Side-chain changes in a minibinder against a DUF6876 protein

A leucine on a loop of a bacterial DUF6876 domain-containing protein offers a greasy handhold, flanked by a proline and a phenylalanine. This protein is our target, and an 80-residue minibinder covers both that loop and a nearby helical stretch, using its own strands and helix.

Target sequence: MCDNNQRRQEIEANLSQFCGSTTFYRHPLFRGFLYTEGVQYLAEAAEAYWLIDCILSHQINPKVKNNPDLQEFQLWQLVVSEDQTAVLTCLRDTDDPVLSQEIGYTDFCLPEISFYLCNKTLMLKSEY

Starting binder: NNVYSKMTYDKDKDEILLELAVDKYDYFIIRVKLKDGVAYYELLTSSGTQVYYEVEDSNVEEAKKFLEDFIEYFIEDNNQ

Every structure here is computed, and every gain, loss or tie is an estimate rather than a measurement. Each mutant is made from the template, the best design so far, and ranked against it.

1. What does V51R do in the binder's fifth strand? It is predicted to weaken binding. The valine nestles against the target's C54, S57 and H58, whereas the arginine mutant cannot be placed reliably. A long, charged side chain may be a poor match for this patch.

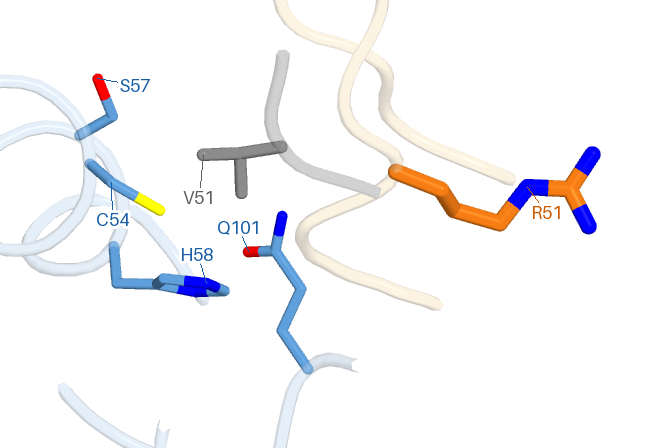
V51R laid onto the template's pose, with the old side chain gray, the new one orange, and target residues C54, S57, H58 and Q101 blue. Only one of the repeated predictions is pictured each time, with dashes for its possible hydrogen bonds; a bond that most other predictions lack is treated as absent in the text.

2. How do F66L and N78W, both in the binder's helix, fare together? The predicted effect is about neutral, so the template stays. Leucine keeps the phenylalanine's contact with target P62. Tryptophan gives up the asparagine's hydrogen bond to target R31 but lies against both L29 and R31, possibly an even trade.

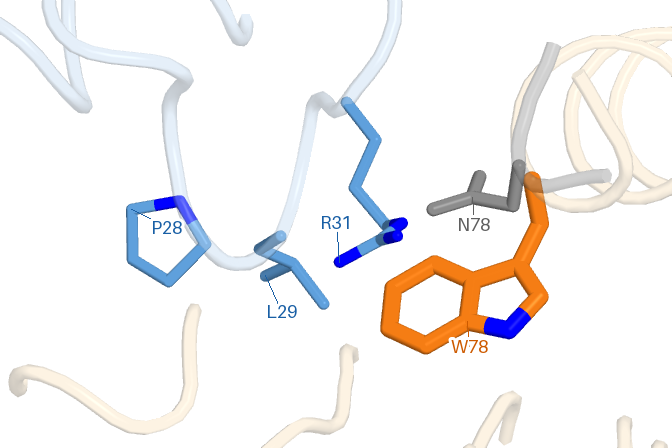
N78W with target residues P28, L29 and R31.

3. What about D26N in the third strand with Y53F in the fifth? The predicted effect is strongly positive, and this mutant becomes the template. Asparagine settles against the target's P28 and L29, which aspartate only grazes. Phenylalanine keeps the tyrosine's contacts with target I60, N61 and P62. Shedding a charge and a hydroxyl may make these largely nonpolar patches easier to bury, though neither change can be credited alone.

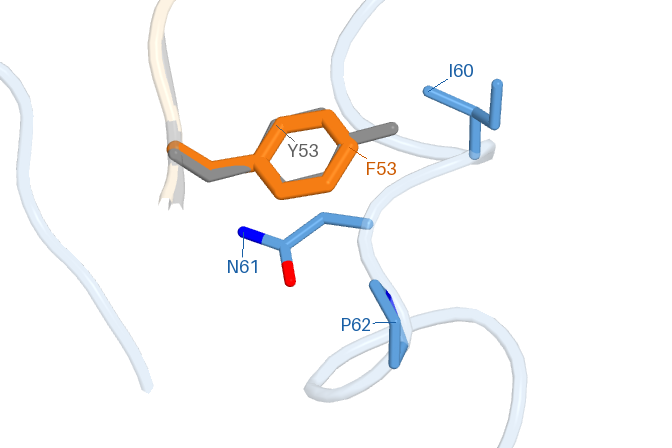
Y53F with target residues I60, N61 and P62.

4. What happens when N26Y puts a ring in the third strand? Binding is predicted to weaken sharply. Asparagine touches the target's P28 and L29, but tyrosine keeps only P28. Elsewhere, binder D77 loses its salt bridge to target K120, and binder Q80 its backbone hydrogen bond to target R26. The ring may be too bulky to sit well against the loop.

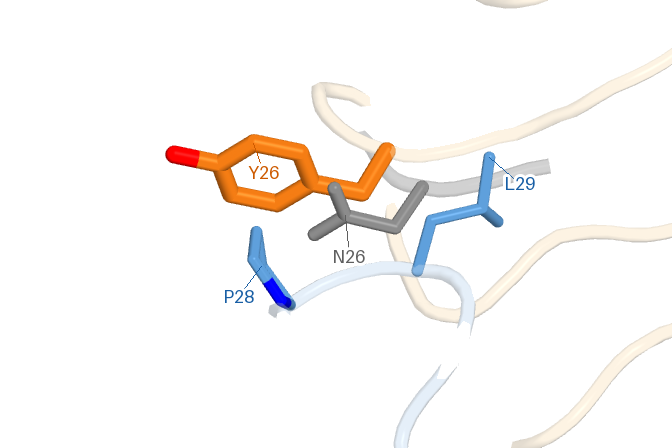
N26Y with target residues P28 and L29.

5. How does the binder respond to F28L in the third strand and F66L in the helix? The pair is predicted to strengthen binding and is carried forward. Both leucines keep the rings' target partners: L29 and F30 for position 28, I60 and P62 for position 66. Binder T45 now reaches target F30, although the salt bridge to target K120 goes. Smaller hydrophobic side chains may let the surfaces fit more closely.

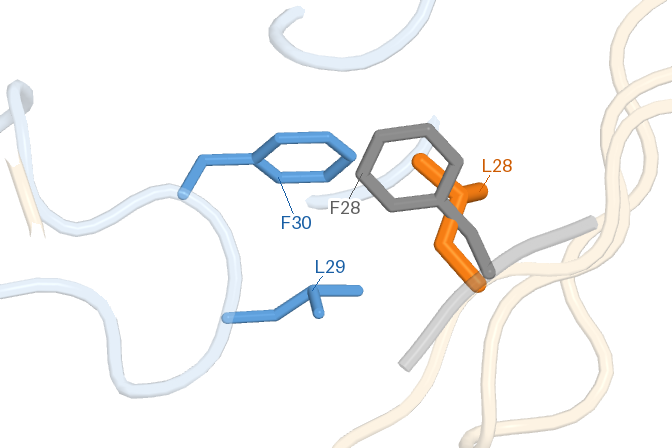
F28L with target residues L29 and F30.

6. Does L43I, which moves a side-chain branch in the fourth strand, matter? Predicted binding hardly moves, and the template keeps leucine. Both isomers touch target S57. Isoleucine also reaches target I60, but binder L66 loses its contact with that residue, so the two effects may cancel.

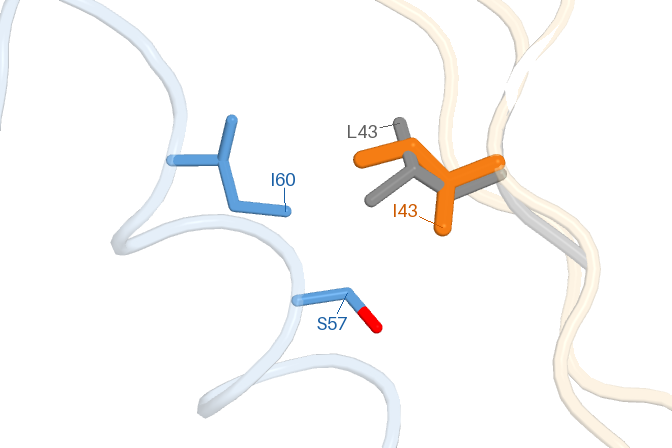
L43I with target residues S57 and I60.

7. What follows from Y52L and V55S in the fifth strand? The predicted effect is strongly negative. Tyrosine only brushes the target's H58 and Q101, while leucine presses on S57 and H58. Serine gives up the valine's contact with target P62. The binder also shifts, separating its T45 from target L29 and F30 and breaking the hydrogen bond from its S47 to target D53. Either change could be responsible.

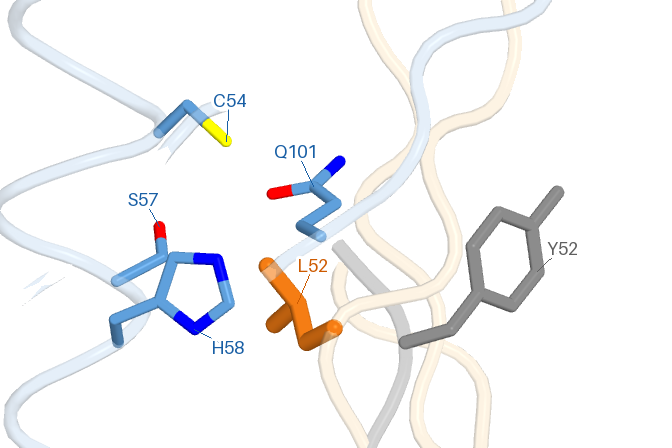
Y52L with target residues C54, S57, H58 and Q101.

8. Where do F53S in the fifth strand and D77Q in the helix lead? Together they are predicted to weaken binding greatly. Serine loses the ring's hold on target I60 and N61, and binder Q50 loses its backbone hydrogen bond to target Q101. Glutamine forms a hydrogen bond to the backbone of target G32, which aspartate simply rests against, but this apparently cannot offset the losses.

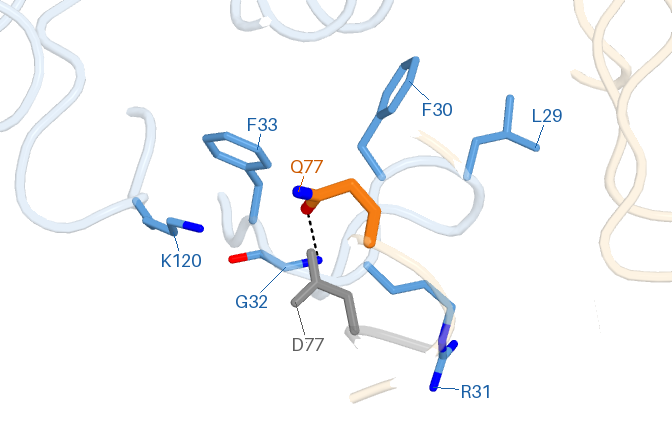
D77Q with target residues L29, F30, R31, G32, F33 and K120.

9. What does N78H do near the end of the helix? Its predicted effect is large and negative. Asparagine lies against target R31, while histidine finds no lasting partner. That loss may contribute, but hardly explains the size of the drop.

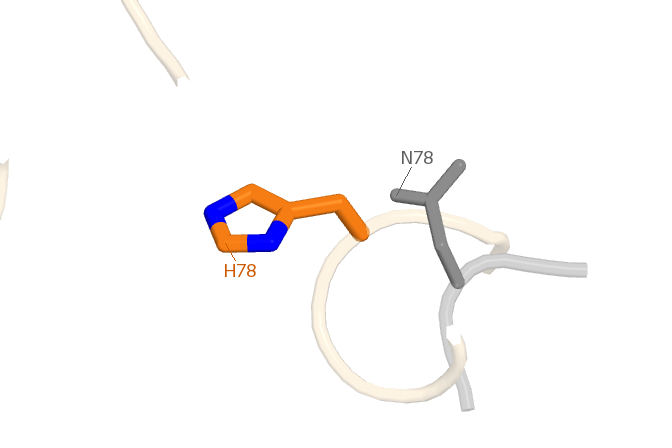
N78H with the template laid onto the new pose, and no target residue near enough to draw.

10. And if T49A trims a side chain in the fifth strand? Binding is predicted to strengthen, and alanine joins the template. Threonine hydrogen-bonds to the backbone of target W50 and touches D53 and C54. Alanine forgoes the bond but fits against all three, while binder T45 and S47 gain packing against target D53 and Y49, respectively. A lone methyl group plausibly lets the strand sit closer to the target's helix.

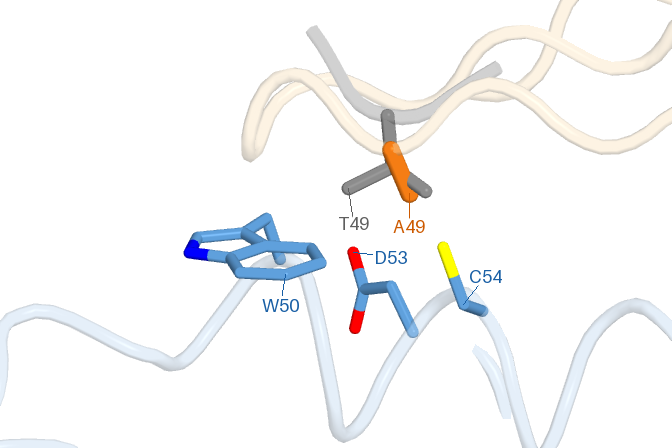
T49A with target residues W50, D53 and C54.

11. How does Y27I in the third strand combine with N78D in the helix? The predicted effect is negative. Position 27 only skims target L29 with either side chain. Aspartate loses the asparagine's contact with target R31, even though their opposite charges might suggest a salt bridge. That loss is a possible cause, but the pairing leaves it uncertain.

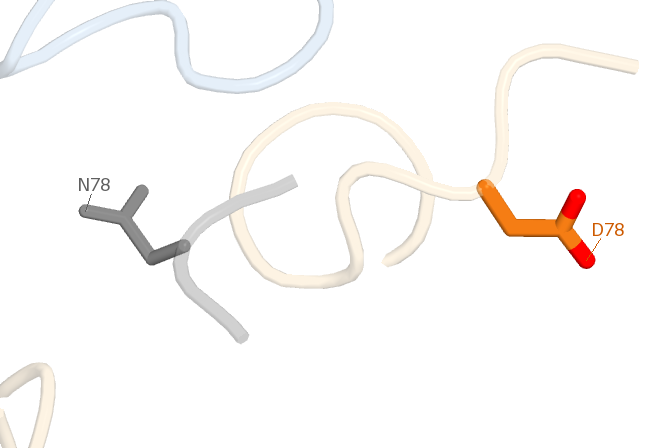
N78D with the template laid onto the new pose, and no target residue within drawing range.

12. What comes of returning a ring to the third strand with L28Y? This change is predicted to weaken binding. Tyrosine keeps the leucine's contacts with target L29 and F30 and adds a hydrogen bond to S57, so the contacts alone do not explain the result. Extra bulk or a partly buried hydroxyl may cost more than the bond repays.

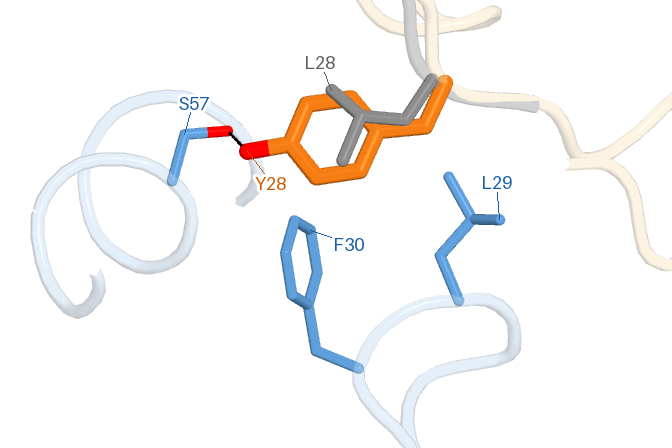
L28Y with target residues L29, F30 and S57.

13. What do the fifth-strand neighbours Y52M and F53A do? A large weakening of binding is predicted. Methionine loses the tyrosine's faint contacts with target H58 and Q101. Alanine scarcely reaches target N61, whereas phenylalanine covers both I60 and N61. Like mutant 8, this suggests that the ring at binder position 53 matters, though both mutants carry a second change.

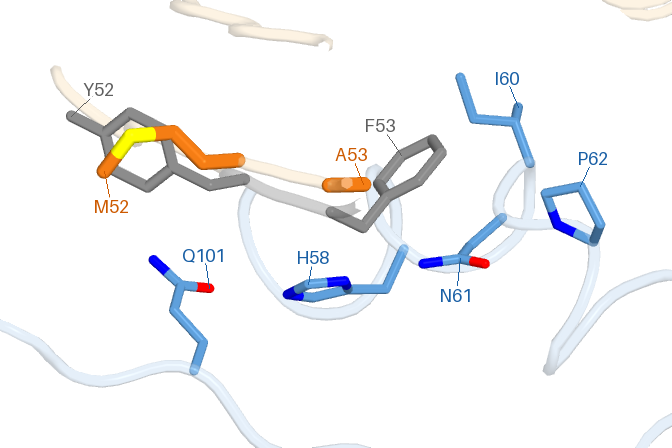
F53A and Y52M with target residues H58, I60, N61, P62 and Q101.

14. How does N78H behave alongside the loop change N59S? Predicted binding is essentially level, and neither change is kept. Binder position 59 has no steady target partner before or after. This time histidine retains the contact with target R31, touches L29 and hydrogen-bonds to the L29 backbone. The contrast with mutant 9 could reflect N59S, the alanine now at binder position 49, or uncertainty in the modelled pose.

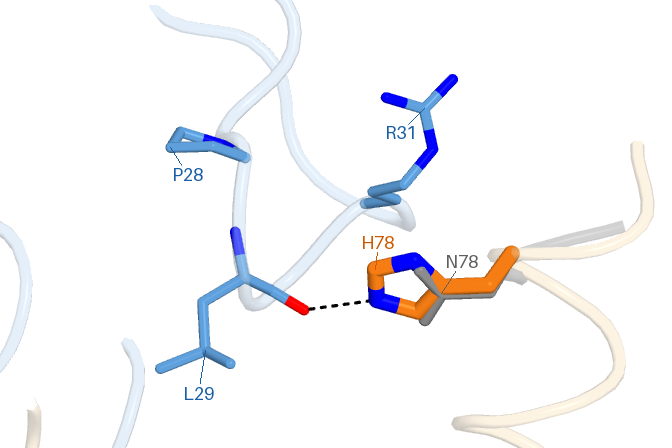
N78H with target residues P28, L29 and R31.

15. Does S46N, in the loop between the fourth and fifth strands, make a difference? The predicted effect is roughly neutral, leaving the template as it is. Serine and asparagine both just graze target L29, so this polar swap probably has little to act on.

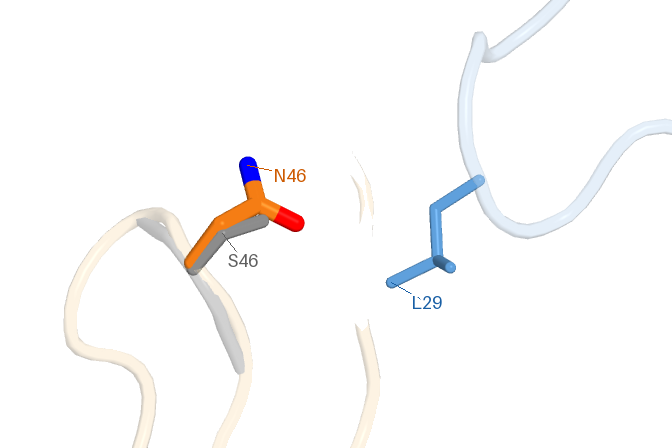
S46N with target residue L29.

16. What about Y27V on its own in the third strand? It is predicted to leave binding much the same and is not adopted. Either side chain makes only glancing contact with target L29, and added contacts from binder N26 to target L29 and binder L43 to target S57 bring no clear benefit. The ring seems dispensable here.

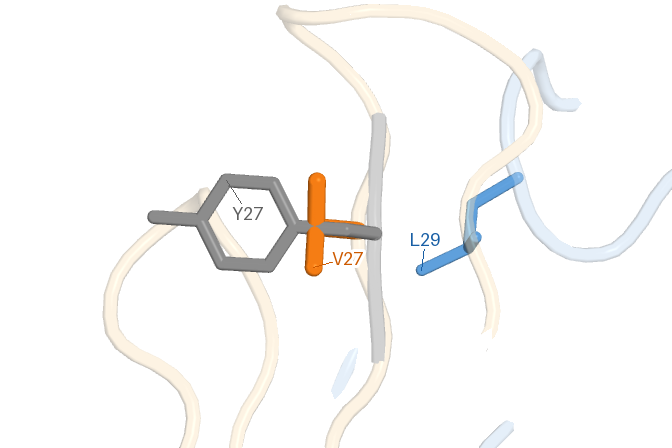
Y27V with target residue L29.

17. What results from G48M in the fifth strand and F74V in the helix? The pair has a negative predicted effect. Methionine, like glycine, hardly meets target W50. Valine only brushes target L29, where phenylalanine rests firmly. Its shorter reach is a plausible cause, although replacing glycine could also strain the backbone.

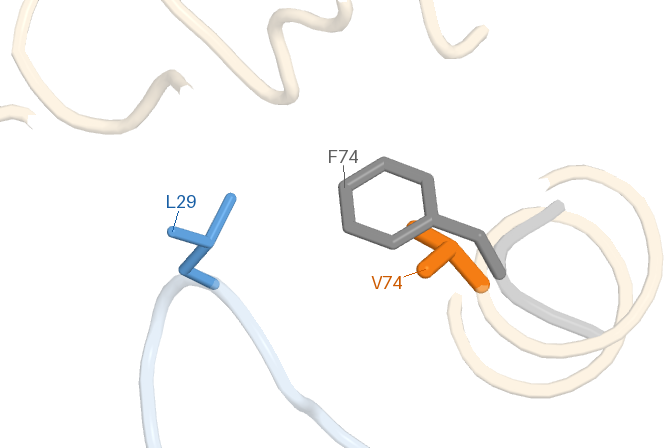
F74V with target residue L29.

The best design is mutant 10, which carries D26N, F28L, T49A, Y53F and F66L. It is predicted to bind far better than the starting binder, and its interface is modelled with confidence.

Final binder: NNVYSKMTYDKDKDEILLELAVDKYNYLIIRVKLKDGVAYYELLTSSGAQVYFEVEDSNVEEAKKLLEDFIEYFIEDNNQ

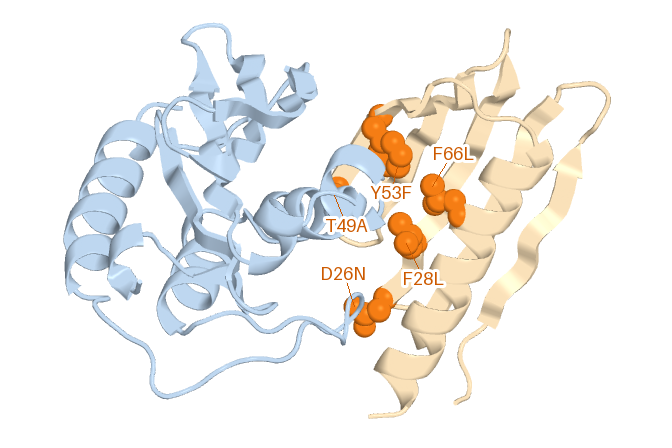
The final complex, with the target pale blue, the binder pale orange and the side chains that differ from the start as orange spheres.

So what does this target want? At its P28–F30 loop, the predictions favor uncharged, mostly nonpolar cover from binder V22, N26, L28, T45 and F74. Along its helix, they favor compact side chains: binder A49 against target W50, D53 and C54, and binder V51 against target C54, S57 and H58. The target's I60–P62 patch takes hydrophobic contact from binder F53, V55, L66 and F70.

Polar residues complete the modelled interface. Binder T45 and S47 hydrogen-bond to target D53, binder Q50 makes a backbone hydrogen bond with target Q101, and binder D77 and N78 lie against target R31. Binder positions 27, 43 and 46 each tolerate a different side chain.

In the binder, the predictions disfavor tyrosine at 26 or 28 and arginine at 51, and no replacement tried at 78 improves on asparagine. They also argue against shrinking F53, V55 or F74, although that evidence comes only from paired changes.